# Mutational analysis of a minibinder against a tetratricopeptide repeat protein

The target is a tetratricopeptide repeat protein from Streptomyces rubiginosohelvolus.

Target sequence: NLANALDNLGEHEQARRLHMDTLERHRLILGPDHPDTLTSANNLATALANLRQFRAAEQILGDARARSRRVLGENHPDTQRLTENLAQVLTALGRPFEAHRLRAPGGKKGQRRKRR

Starting binder sequence: SPEEARREEFREIVEDFRELIDQLFEIGENIGPFADFEAVVDDLDEVIEELRETAGTPAEIRRVEALRRRYLRVGDAVYGVLVFGIPFDAEALQ

Co-folded model of the target and the binder:
């Protein structure tokens, strides 16, 4: 019902503020590439998505995923979790093709040999 | 010269891009197989990377980003045709 929906939005806003504070502290103390910082970024993005703030979630997840791929690799479970969360946000933004491409396996496989 | 060779390579890759985009339009127009769509977009992902690696001037870098945006727009449209049954409007994508 409506009352439960309003309570849930209040909880999501409180979660957003908490995760934003946590992310800021982790960036300063641990650095932007640290796995705990990337986890905090994912948590903030989840709270933003629950508030339907999908563009903000996309920006945070895009940065976190790029860092996770460099530090942990494409196949690492943490990178895959960020990839799936970002794909869900892209779908919510009306960009299901990009979500499809993001989920596609093998970003680092040997290139097609179309070099001239 | 090495710079002339690089610029020629860049132009050749742009032609590869154009040919692949034409294939996307054909798939969208004809409601072609999803596997054909996936093969073409796999190639386009690689072509965009080749363009990024080969670009050596600010103008070329800006061109690569414009081509990437065009690819994503056309890819979204064809994906919508094949997955959601949305009509394909080739003129709107010009």
């Amino acid at each position: 019902n409506l009352a439960n929906a309003l309570d849930n939005l209040g909880e999501h806003e409180q979660a957003r503020r908490l995760h934003m504070d946590t992310l800021e502290r982790h960036r300063l103390i641990l650095g932007p590439d640290h796995p705990d910082t990337l986890t905090s970024a994912n948590n903030l993005a989840t709270a933003l998505a629950n508030l339907r703030q999908f563009r903000a979630a996309e920006q945070i997840l895009g940065d976190a995923r790029a860092r996770s791929r460099r530090v942990l690799g494409e196949n690492h479970p943490d990178t895959q979790r960020l990839t799936e969360n970002l794909a869900q946000v892209l779908t919510a933004l009306g960009r299901p093709f990009e979500a499809h491409r993001l989920r596609a396996p093998g970003g680092k496989k040997g290139q097609r040999r179309k070099r001239r | 010269s090495p710079e002339e060779a690089r610029r020629e390579e860049f132009r050749e890759i742009v032609e590869d891009f154009r040919e692949l985009i034409d294939q996307l339009f054909e798939i969208g127009e004809n409601i072609g197989p999803f596997a054909d769509f996936e093969a073409v977009v796999d190639d386009l992902d690689e072509v965009i990377e080749e363009l990024r690696e080969t670009a050596g001037t600010p103008a070329e870098i800006r061109r690569v980003e414009a081509l990437r945006r065009r690819y994503l727009r056309v890819g979204d449209a064809v994906y919508g045709v094949l997955v959601f049954g949305i009509p394909f409007d080739a003129e709107a994508l010009q």

All structures and binding effects described here are computed rather than measured, and may be mistaken.

(1) Predicted binding strength for the G28A/Y79F variant seems level with that of the starting binder. Binder position 28, in helix 1, makes no steady target contact as either residue. In helix 3, F79 rests against target P96, F97 and H100 just as Y79 does, suggesting that the ring matters more than its hydroxyl. The starting binder remains the working design, the best so far and the parent of each new variant.

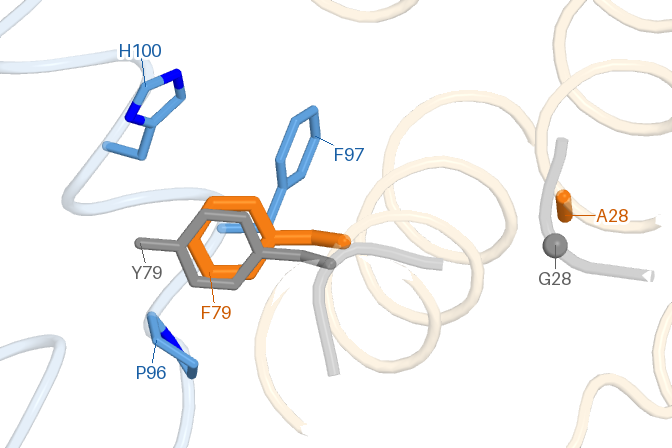
Y79F, from the G28A/Y79F variant, beside target P96, F97 and H100, with the old side chain in gray, the new one in orange and target residues in blue. In every panel, a dashed line is a polar contact in that particular model; the discussion ignores those that don't recur across predictions.

(2) The E12D/V41W variant's affinity is estimated to be far lower than that of the working design, and no reliable complex emerges. Binder E12 has no steady target contact, whereas V41, in helix 2, sits against target F97 and R101. Tryptophan is plausibly too bulky for this space, although the two mutations are not separated. Neither is kept.

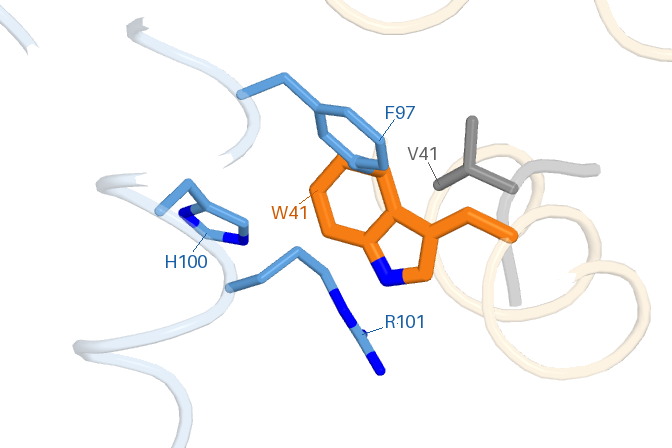
V41W beside target F97, H100 and R101.

(3) Prediction places I13A/E46R about level with the working design, which stands. Binder position 13, in helix 1, does not engage the target steadily before or after. E46, in helix 2, only grazes target Q111 and R112, and the arginine makes no lasting contact, so little is lost at the interface.

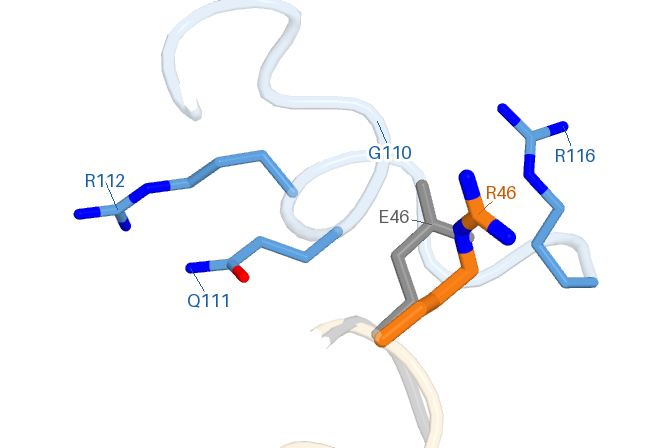
E46R near target G110, Q111, R112 and R116.

(4) Bearing E38K and E53Q, the binder is predicted to bind far less strongly, and both mutations are dropped. No binding mode can be assigned with confidence. Both positions lie in helix 2, but only E38 has a steady partner, hydrogen bonding to target H100. Lysine cannot accept such a bond and brings positive charge near target R101, making it the likelier cause.

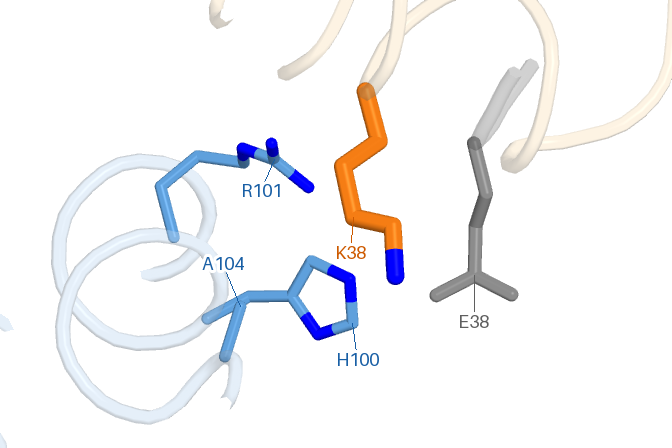
E38K near target H100, R101 and A104, with the variant superimposed on the earlier design's pose.

(5) E38G greatly weakens predicted binding and is discarded. The model again finds no dependable placement, this time after a change at binder position 38 alone. Glycine removes the hydrogen bond to target H100 without adding positive charge, which suggests that the glutamate itself is needed. Glycine may also loosen helix 2.

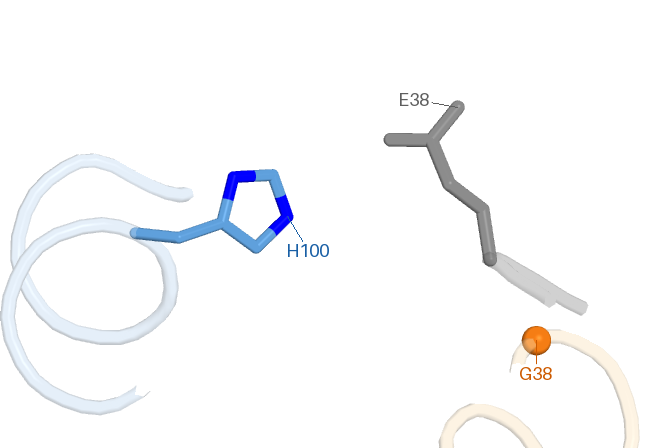
E38G beside target H100.

(6) With E46R alone, computed binding strength seems about level with the working design, which is retained. The arginine brushes target K108 and Q111 in place of the glutamate's marginal contacts with Q111 and R112. Binder D16 also gains a salt bridge to target R115, without evident benefit. Such loose contact with the target's basic loop apparently tolerates either charge.

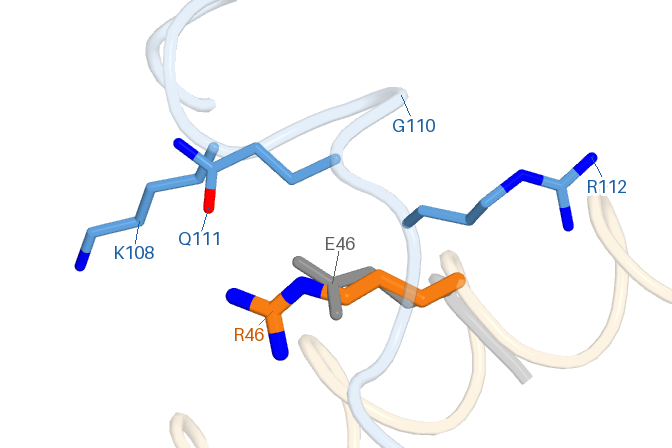
E46R near target K108, G110, Q111 and R112.

(7) The E46L/L72A variant's affinity is estimated to be lower than that of the working design, so it is set aside. Binder L46 now lies against target R112, and D16 gains salt bridges to target R112 and R115. In helix 3, however, shortening L72 gives up its packing on target E98 and leaves only a glancing contact with F97. This loss may outweigh the gains, though neither mutation is tested alone.

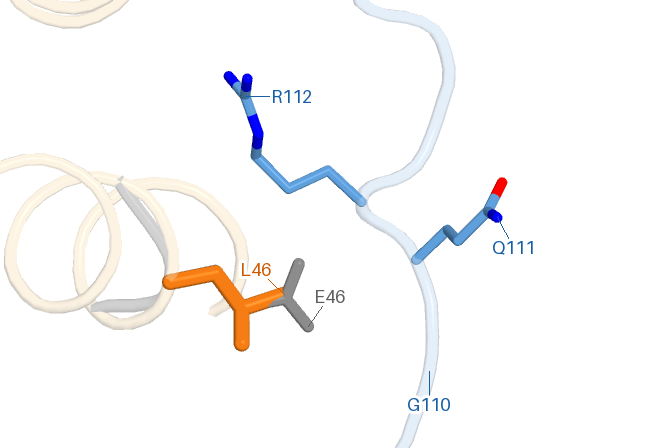
E46L near target G110, Q111 and R112, with the old binder superimposed on the new pose.

(8) Y79F alone is computed to rank about level with the working design and is not adopted. The ring keeps its contacts with target P96, F97 and H100, confirming that the hydroxyl is dispensable in the model. Binder D16 again pairs with target R115 to no clear effect.

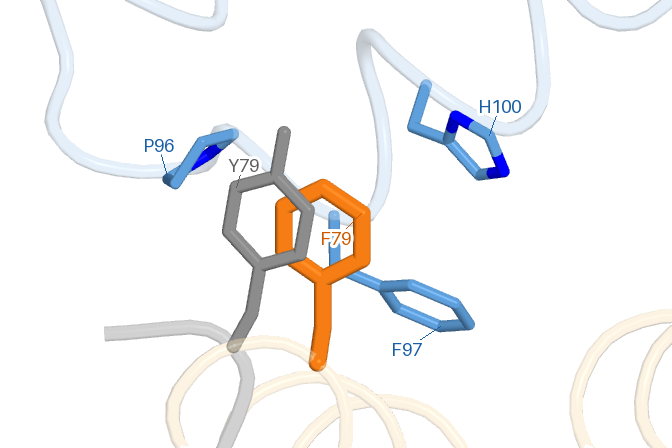
Y79F against target P96, F97 and H100.

(9) Bearing E46Q and D76E, the binder is predicted to bind more strongly, and this variant becomes the working design. In helix 3, D76 packs only on target F97, whereas the longer E76 lies along R95, P96 and F97 and hydrogen bonds to the backbone of F97 and E98. Its extra methylene apparently lets the carboxylate reach the amides at the start of a target helix, a favorable site for negative charge despite the nearby E98 side chain.

Binder Q46, meanwhile, packs on target R112 and hydrogen bonds to its backbone. Binder D43 and V47 also close on that arginine and D16 forms a salt bridge with it, while L72 loses contact with target E98. Either mutation, or both, could account for the gain.

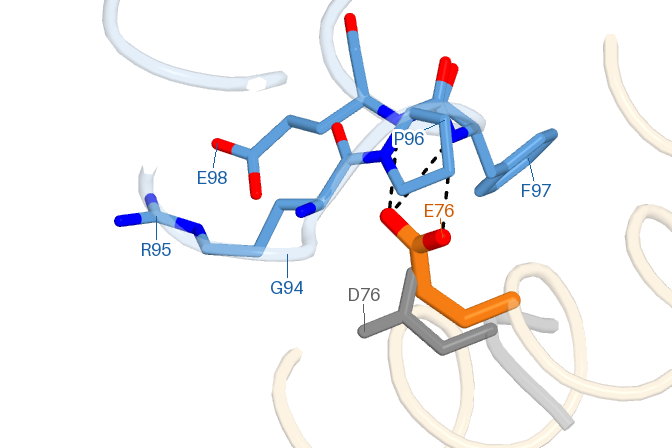
D76E beside target G94, R95, P96, F97 and E98.

(10) G75S/E76R is expected to weaken binding greatly and is not kept. The variant has no credible docked arrangement. Arginine cannot accept the backbone hydrogen bonds made by binder E76, and serine adds bulk where G75 lies just within reach of target F97. Either could disturb the fit of helix 3.

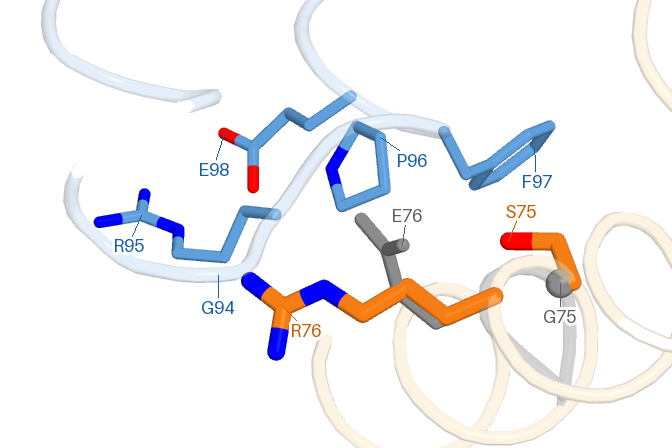
E76R and G75S near target G94 to E98, with the variant superimposed on the earlier design's pose.

(11) Predicted binding strength for the V41S variant seems higher than for the working design, and the mutation is carried forward alongside E46Q and D76E. Serine touches the same target residues as valine, F97 and R101. Elsewhere, binder L72 now packs on target F97 and E98, and D16 on target R115. A smaller side chain may let the helices settle more closely around F97, which would fit the earlier result with tryptophan, but the local contacts alone do not explain the gain.

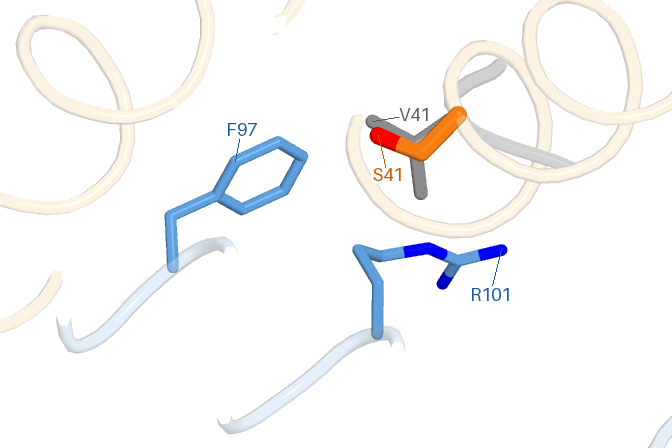
V41S beside target F97 and R101.

(12) The E50Y variant's affinity is estimated to be far lower than that of the working design, which keeps its glutamate. Binder E50, in helix 2, forms salt bridges with target R112 and K114, whereas tyrosine finds no steady partner. The binder shifts, and D16 loses its hold on target R112 and its packing on R115. The negative charge at position 50 therefore seems to help secure the basic loop.

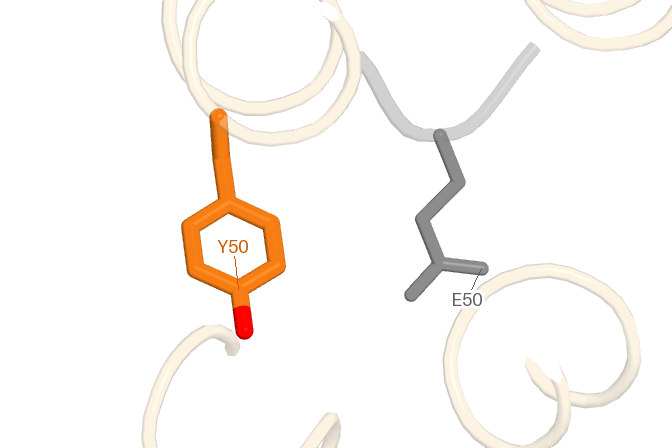
E50Y, with the old binder superimposed on the new pose and no target residue near enough to be drawn.

(13) Prediction places S41M/D45I far below the working design, and both mutations are discarded. No trustworthy complex is obtained. Methionine restores bulk at binder position 41, next to target F97 and R101, while isoleucine removes the salt bridge from D45 to that same arginine. Crowding and lost charge pairing are both plausible causes.

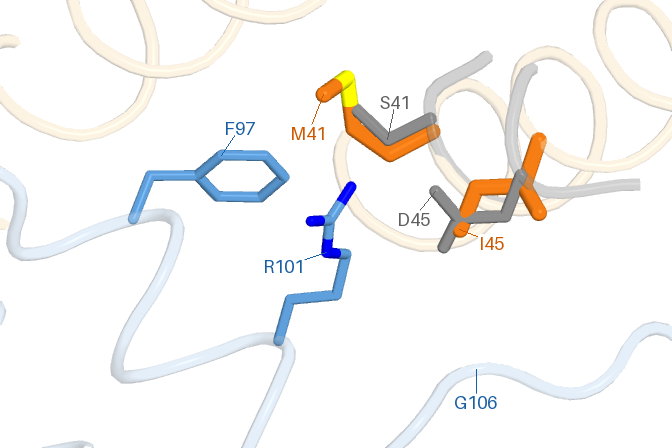
S41M and D45I near target F97, R101 and G106.

(14) Bearing E19D, the binder is predicted to bind with essentially unchanged strength, and the working design stays as it is. Binder E19, in helix 1, packs on target R115 and forms a salt bridge with it, while the shorter aspartate makes no steady contact. This bridge appears expendable, perhaps because binder D16 also engages R115.

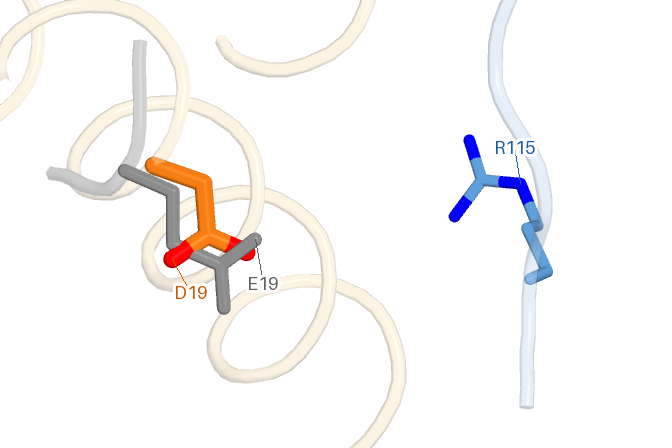
E19D near target R115.

(15) S41D/D42Q sharply weakens computed binding and is not carried forward. Binder Q42 loses the salt bridge of D42 to target R101, and D41 does not replace it, touching only target F97. Binder Y71 turns from F97 to R101, L72 also leaves F97, and R68 loses a salt bridge to target E98. A carboxylate probably suits the aromatic ring poorly, but its effect cannot be separated from the loss of D42.

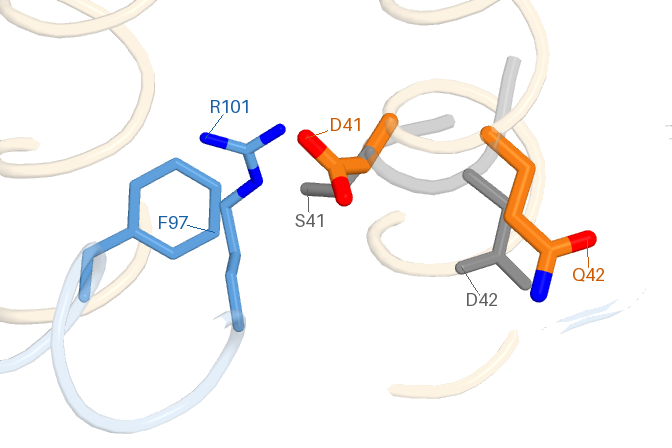
S41D and D42Q beside target F97 and R101.

(16) Modelled binding strength for the E76K variant seems far lower than for the working design, which keeps E76. The binder can no longer be positioned reliably. Lysine might be expected to pair with target E98, yet it cannot accept hydrogen bonds from the backbone of F97 and E98, and it brings positive charge toward target R95. Those backbone bonds apparently matter more than relieving the repulsion between the two glutamates.

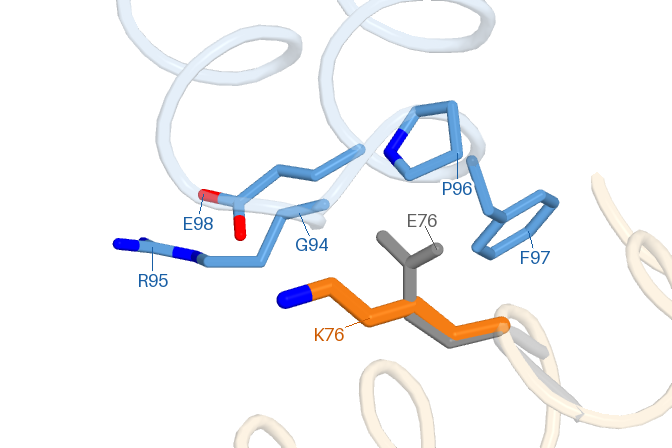
E76K near target G94 to E98, with the variant superimposed on the earlier design's pose.

(17) The L72D/E76Q variant's affinity is estimated to be lower than that of the working design, and it is not adopted. Binder Q76 still lies along target R95, P96 and F97, but keeps only the backbone hydrogen bond to F97. D72 gives up the leucine's contact with F97 and puts a like charge beside target E98. Binder S41 also loses F97, and the bridge from binder R68 to E98 breaks. Both mutations may contribute.

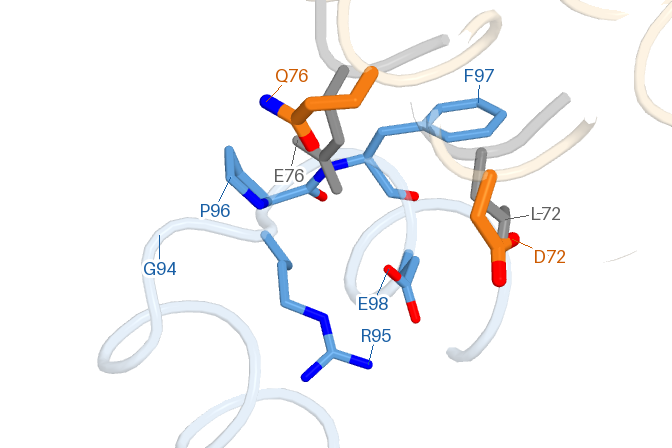
E76Q and L72D beside target G94, R95, P96, F97 and E98.

The best design overall is that of variant 11, carrying V41S, E46Q and D76E. It is predicted to bind far better than the starting binder, with a confidently modelled interface.

Final binder sequence: SPEEARREEFREIVEDFRELIDQLFEIGENIGPFADFEAVSDDLDQVIEELRETAGTPAEIRRVEALRRRYLRVGEAVYGVLVFGIPFDAEALQ

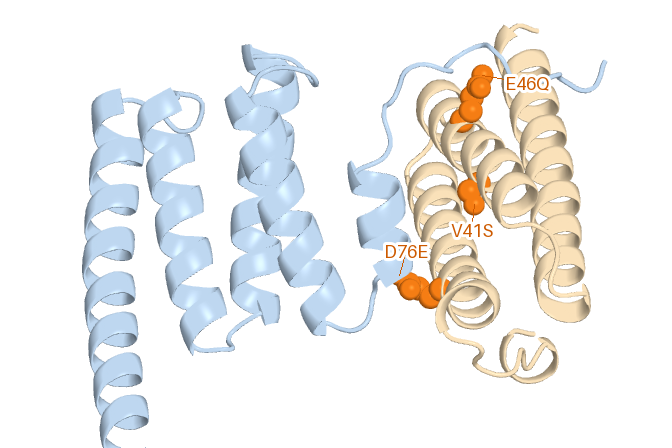
The whole final complex, with the target in pale blue, the binder in pale orange and the side chains that differ from the start as orange spheres.

The predictions favor a binder that encloses target F97 in largely nonpolar side chains and surrounds them with acidic residues. Binder F37, Y71, L72 and Y79 pack around F97, with Y79 and F34 also meeting target H100. Position 79 accepts tyrosine or phenylalanine, and position 72 fares best as leucine. Position 41 prefers the small, uncharged serine to valine, while bulky or acidic residues there fare badly, though always in company with a second mutation.

Among the polar contacts, the models favor glutamate at binder position 38 for target H100, and at 76 for the backbone of target F97 and E98. Aspartates at 42 and 45 pair with target R101. The target's basic loop is held by binder E50, which bridges R112 and K114, with support from D16 and Q46. Position 46 tolerated charge reversal in the starting binder, and the salt bridge from position 19 appears optional. The changes to avoid are positive charge at 38 or 76, loss of the acid at 38 or 50, and probably loss of the acids facing R101 or of the leucine at 72.